The target is a helix-turn-helix transcriptional regulator from Salinigranum: MSTLDEYLRLLANVQRRRILQALADGGSVTVHDDDPTRHARLYHVHLPKLAAADLVDWDPVGGVAVPGPAFDDIVPLLDAIDQLSDES

The starting binder is a nanobody, numbered sequentially along its chain: DVQLVESGGGLVQAGGSLRLSCAASGFTFSDAFMYWGRQAPGKGREWVSGIYPNSDRTAYASSVKGRFTISRDNAKNTLYLQMNNLKPEDTALYYCVKAVKSIGGIIVIGSPEDYWGQGTQVTVSS

Folding the sequences together gives this model.
Amino acid sequence: MSTLDEYLRLLANVQRRRILQALADGGSVTVHDDDPTRHARLYHVHLPKLAAADLVDWDPVGGVAVPGPAFDDIVPLLDAIDQLSDES
Amino acid sequence: DVQLVESGGGLVQAGGSLRLSCAASGFTFSDAFMYWGRQAPGKGREWVSGIYPNSDRTAYASSVKGRFTISRDNAKNTLYLQMNNLKPEDTALYYCVKAVKSIGGIIVIGSPEDYWGQGTQVTVSS
Repeated sequence: MSTLDEYLRLLANVQRRRILQALADGGSVTVHDDDPTRHARLYHVHLPKLAAADLVDWDPVGGVAVPGPAFDDIVPLLDAIDQLSDES
Repeated sequence: DVQLVESGGGLVQAGGSLRLSCAASGFTFSDAFMYWGRQAPGKGREWVSGIYPNSDRTAYASSVKGRFTISRDNAKNTLYLQMNNLKPEDTALYYCVKAVKSIGGIIVIGSPEDYWGQGTQVTVSS
């Protein structure tokens, strides 16, 4: 109950969904945004929030994230959200 | 067609150094995120180091940080990996890789769509 609510809250943000989708596609990601404000939010807000939920293992010094211990739990939700978008 | 040709591998004593090169063609090299991957005997592929377009930023796996330096020469379409203080656990087939997939500015490492070279063998004796 509270875990599902937490996942849905985390998935309500497009940047966090993009991070999780990139991890699902390749198994690790590097993060870069030319806009310093967006870059800082990825580093200091979004990746830390995902790391606190064990969805990613985030190394801010190296700039790399990998799937965390709970990553497999969120994949079905992420897939369902992706199917609801008009991308097909 | 994208071509990536690695060179510079060899046998080296622990504590030694090697410099790998990758000659790239078939795409606009300066626009690409390029990286090195490696595969040790009996293990899966491991990310080593990457470099952003125009050489603005670099990233390293924690296992190589401080020992390896990635660089690129966009005028020569060449990617480099300087490997110092080599350890036996660095023994692997090293691959030059062109990243393809990006999701909202996030570069995917290890996507099935990535282009991989044939690799160059690095062997570090104890």

Everything said here about structures, binding and outcomes is computed, not measured.

## Mutant 1

What does F33H+P112E do to the starting binder?

Predicted affinity falls. CDR1's F33 rested against target T30, while CDR3's P112 grazed target D25. The mutant cannot be placed reliably; a more polar ring or repulsion between acids could be responsible.

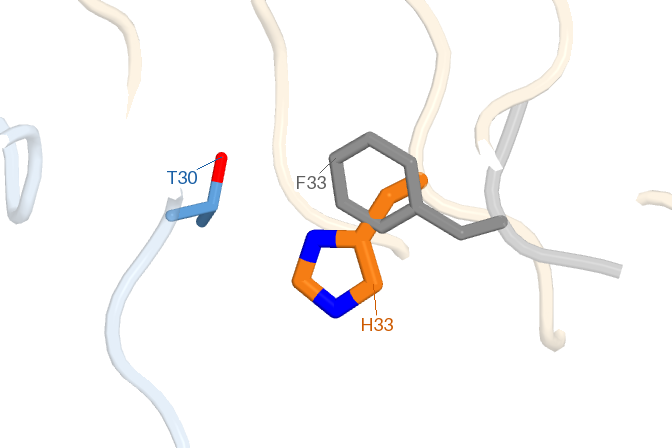
F33H near target T30, with the old side chain gray, the new one orange and target residues blue. These views use one predicted model apiece and draw its polar contacts as dashes; the text goes by what most predictions agree on, which may be fewer bonds.

## Mutant 2

How does I103H+I106T, in CDR3, fare?

The modelled interface deteriorates. Both isoleucines lay against target helix residues R18 and A22, with I106 also reaching I19 and V29. Polar replacements may weaken this hydrophobic cover, though their positions are uncertain.

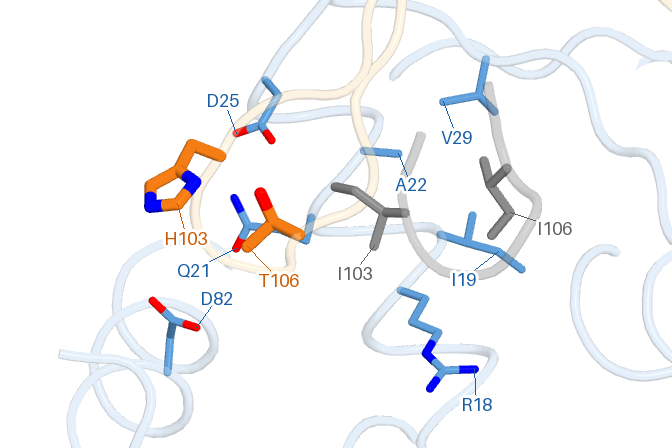
I103H+I106T laid onto the earlier pose, near target R18, I19, A22 and V29.

## Mutant 3

What follows from Y52R+S111R?

The pair is predicted to be harmful. CDR2's Y52 hydrogen-bonded to target T30 and the V31 backbone and leaned on H32; CDR3's S111 skimmed target D25 and G26. No dependable pose emerges, perhaps because flexible arginine replaces a flat ring poorly.

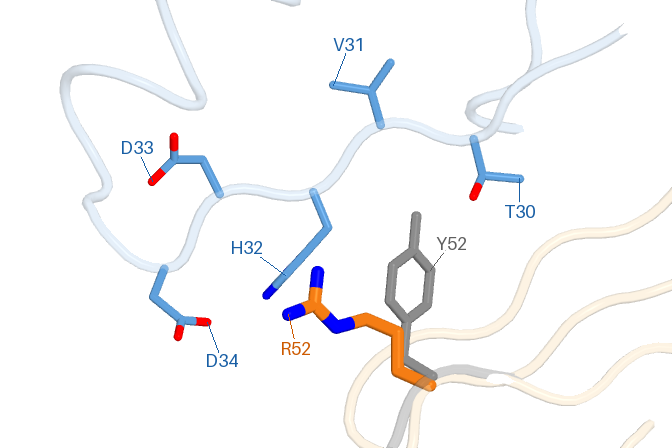
Y52R laid onto the earlier pose, beside target T30 through D34.

## Mutant 4

What about Y52L+I103H?

Predicted affinity holds about steady, and the starting design remains the incumbent. L52 retains contact with target H32 but loses tyrosine's hydrogen bonds. H103 still touches target R18 and A22, exchanging Q21 for a possibly compensating hydrogen bond to D25.

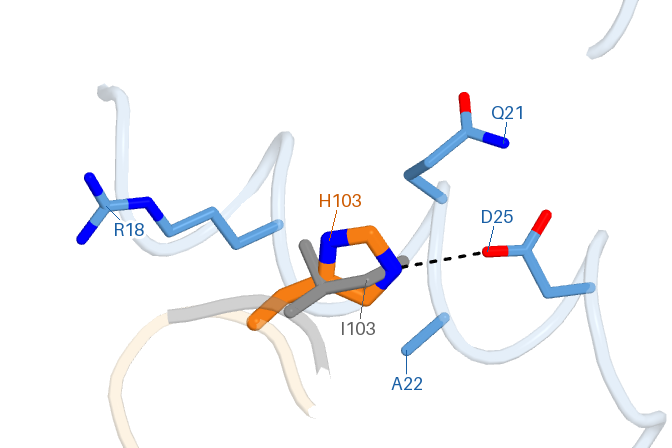
I103H with target R18, Q21, A22 and D25.

## Mutant 5

How does the binder respond to G104T+G110S?

Its predicted affinity falls. These CDR3 glycines only brushed target R18 and G26, respectively, and the mutant's placement is unclear. Added side chains might restrict the loop's shape.

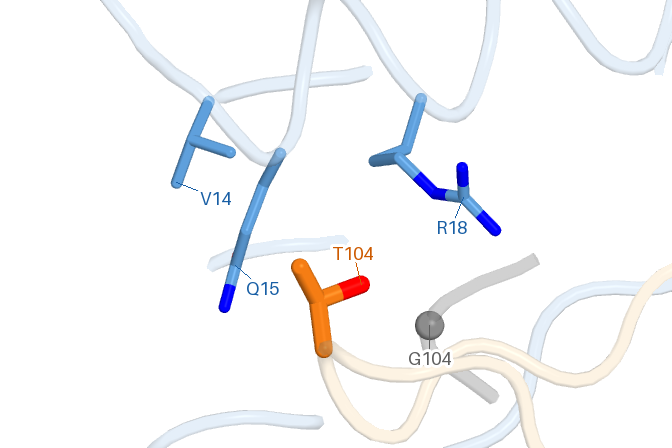
G104T near target V14, Q15 and R18.

## Mutant 6

What is the effect of G104V+S111K?

The modelled interface deteriorates, leaving no trustworthy pose. Lysine might complement target D25, which S111 skimmed, but any benefit could be outweighed by branched valine stiffening the loop near target R18.

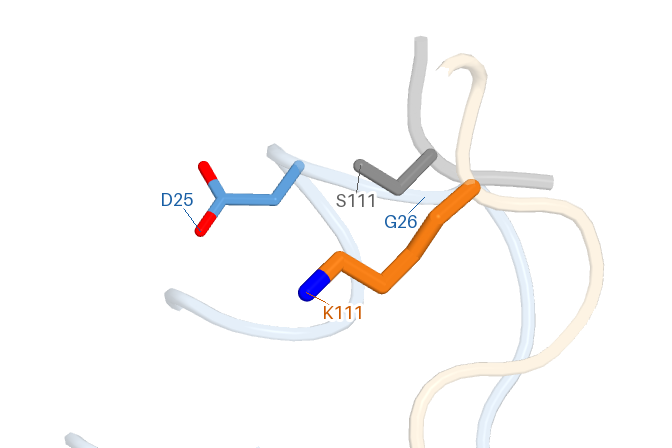
S111K near target D25 and G26.

## Mutant 7

And G104L+S111K?

This too is predicted to be harmful, with the pose unresolved. Leucine branches farther from the backbone than valine, yet brings no rescue. The binder may need glycine beside target R18, although the shared S111K could equally be at fault.

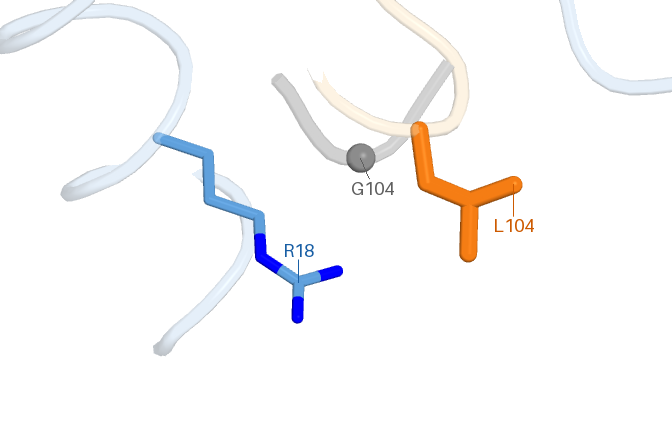
G104L near target R18.

## Mutant 8

What happens with R57V+I107F?

Predicted affinity rises, making this the incumbent. In CDR2, V57 trades arginine's hydrogen bonds to target V31, H32 and Y43 for nonpolar contact with H32. CDR3's F107 preserves the backbone pairing with target T30 and adds another hydrogen bond there. Binder Y52 newly presses against target T30 and bonds to the H32 backbone, suggesting a snugger fit.

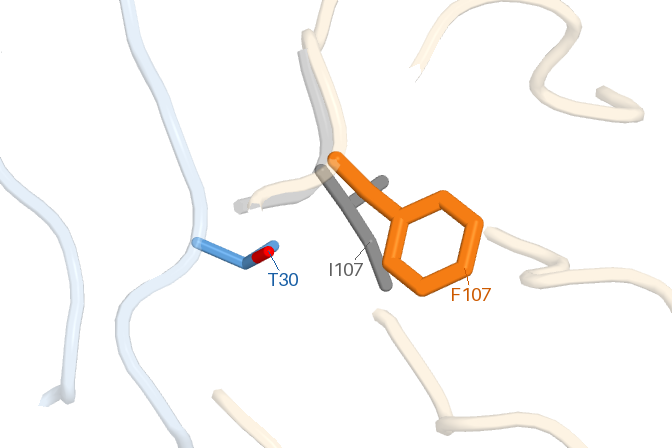
I107F beside target T30.

## Mutant 9

How does Y52L perform alone?

Predicted affinity falls sharply, and placement becomes unreliable. Y52 both covered and hydrogen-bonded to target T30 and H32. Leucine was tolerated alongside I103H in the starting design, so the need for a ring seems to depend on the surrounding residues.

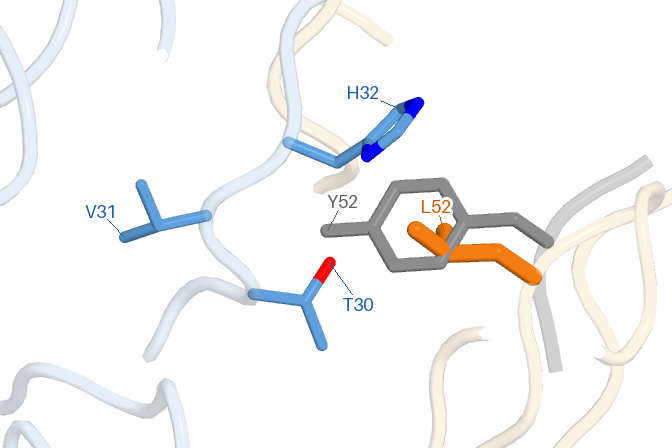
Y52L beside target T30, V31 and H32.

## Mutant 10

What does I106L+F107L bring?

The modelled interface deteriorates. I106 touched target V29, and F107's backbone paired with target T30. Both positions remain hydrophobic, so shape may matter, but the uncertain pose cannot show how.

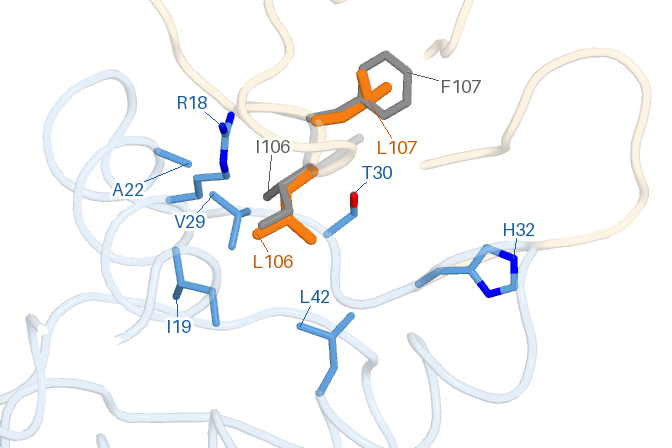
I106L+F107L near target R18, V29, T30 and H32.

## Mutant 11

Where does Y52F+I103V lead?

The modelled interface improves greatly, and both changes enter the incumbent. F52 still covers target T30 and H32, without hydrogen bonds; smaller V103 keeps target R18 but leaves A22. Dropping a hydroxyl may ease burial of the ring, but these contacts do not explain the gain or assign it to either change.

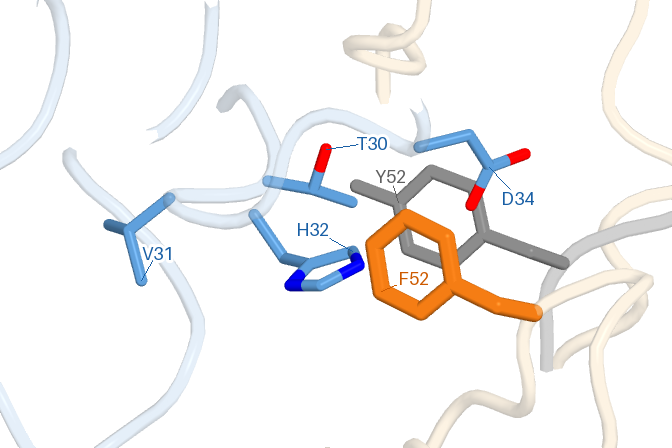
Y52F with target T30, V31, H32 and D34.

## Mutant 12

How does P53N+F107M compare?

It is predicted to be very harmful. Neither residue at CDR2 position 53 steadily contacts the target. M107 maintains the backbone pairing and touches target T30, while binder I106 loses target L42. Removing rigid proline or the aromatic ring might unsettle the loops.

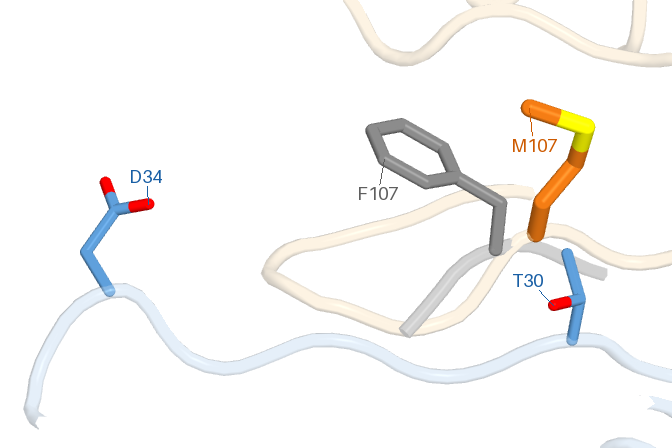
F107M with target T30 and D34.

## Mutant 13

What results from F33I+F52Y?

Predicted affinity drops steeply, with no reliable pose. Both phenylalanines lay against target T30, and F52 also met H32. Losing one ring while restoring the other's hydroxyl may disturb this nonpolar patch.

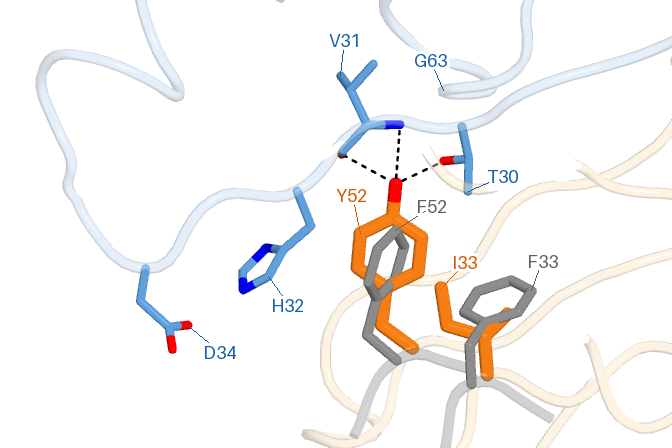
F33I+F52Y near target T30, V31 and H32.

## Mutant 14

What does A59R do in CDR2?

Predicted affinity rises, and R59 joins the incumbent. Alanine scarcely reached target G62, whereas long arginine hydrogen-bonds to the backbone of target V31. It probably helps by satisfying an exposed strand carbonyl, as R57 once did.

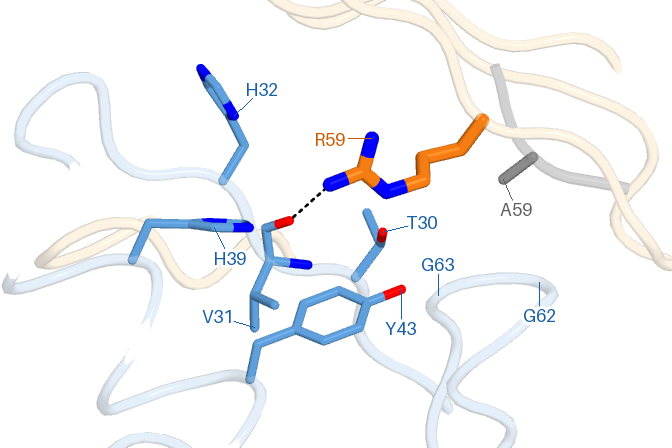
A59R near target T30, V31, H32 and G62.

## Mutant 15

How does N54G+G110L turn out?

The pair is predicted to be helpful and is carried forward. CDR2 position 54 still lacks steady contact, and L110 merely brushes target G26 and S28. The benefit looks indirect: binder S55 and R59 gain hydrogen bonds to target D34 and T30, respectively, and F107 reaches target H32. Meanwhile, binder F52 loses target V31, and V108 loses target D25.

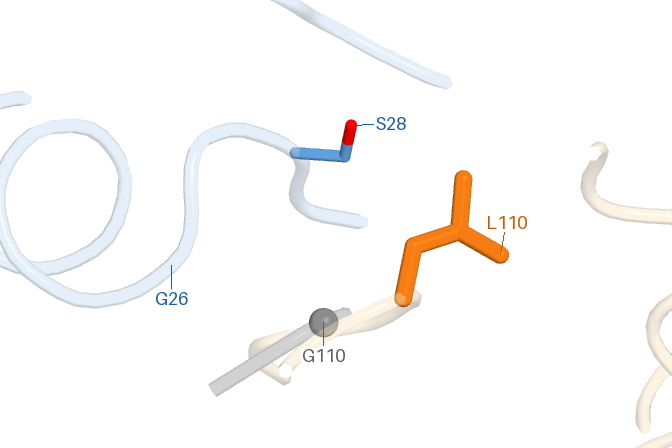
G110L near target G26 and S28.

## Mutant 16

What comes of S55T in CDR2?

It is predicted to be harmless, with no clear gain, so the incumbent keeps serine. Either hydroxyl hydrogen-bonds to D34 in the target's loop, and the extra methyl apparently matters little.

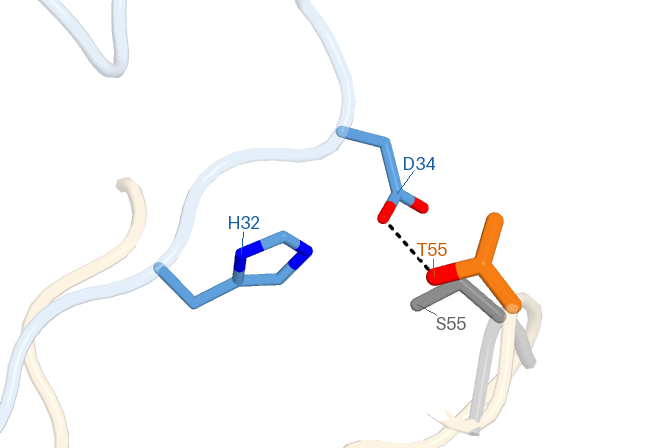
S55T with target H32 and D34.

## Mutant 17

What is the outcome of R59F+I109V?

The modelled interface deteriorates badly. F59 touches target T30, H32 and G63 but cannot reproduce arginine's hydrogen bonds. In CDR3, shorter V109 holds on to target S28 while losing V29, T30 and V64. Binder F107 gains a bond to target T30, but F52, S55 and G105 lose contacts with target T30, D34 and H32, respectively, suggesting wider loosening.

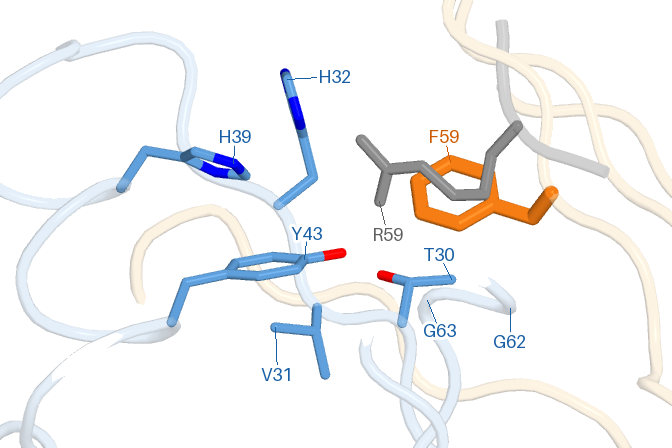
R59F near target T30, V31, H32 and G63.

## Mutant 18

What does F52G+G104D do?

Predicted affinity falls a long way. D104 forms a salt bridge with target R18, replacing glycine's backbone bond to Q15. G52 abandons target T30 and hardly reaches H32, and binder S55 loses target D34. Binder F33 and W47 pick up target H32 and T30, respectively, but apparently neither they nor the salt bridge offset the losses.

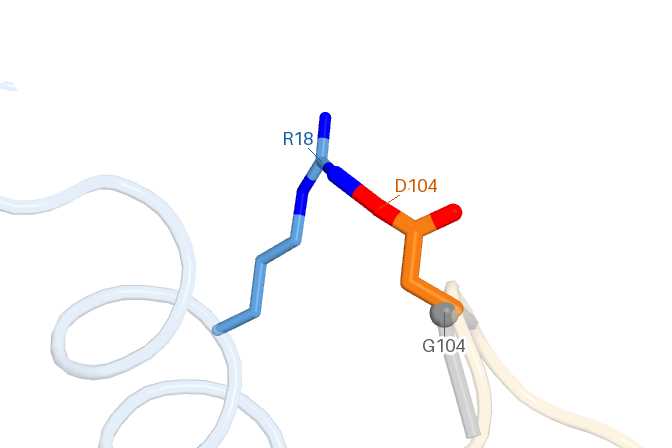
G104D beside target R18.

## What the target wants

The best design is mutant 15, predicted to bind far better than the start through a confidently modelled interface. It carries Y52F+N54G+R57V+A59R+I103V+I107F+G110L.

Its sequence is: DVQLVESGGGLVQAGGSLRLSCAASGFTFSDAFMYWGRQAPGKGREWVSGIFPGSDVTRYASSVKGRFTISRDNAKNTLYLQMNNLKPEDTALYYCVKAVKSVGGIFVILSPEDYWGQGTQVTVSS

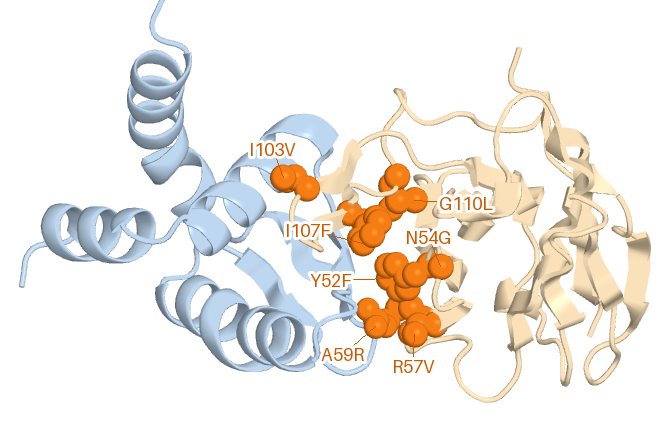
The final complex, with the target pale blue, the binder pale orange and side chains that differ from the start as orange spheres.

The predictions favor a CDR3 whose backbone pairs along target S28 to H32, through binder G105, F107 and I109. Around that pairing, they favor aromatic rings at binder 33, 52 and 107 and valine at 57, covering target T30 and H32. Aliphatic residues at binder 103, 106 and 108 suit the target helix around R18 and A22, while isoleucine at 109 reaches target V29 and V64.

Favored polar contacts are binder R59 to target T30 and V31, and a small hydroxyl at binder 55 to target D34. Binder K101's salt bridge to target D25 and framework contacts from W47, S62 and K65 also feature, though none was varied.

The predictions argue against removing the ring at binder 52 in the improved designs. More tentatively, since these changes were only tested in pairs, they discourage replacing F33, P53, G104, I106 or R59, shortening I109, or putting a positive charge at binder 111.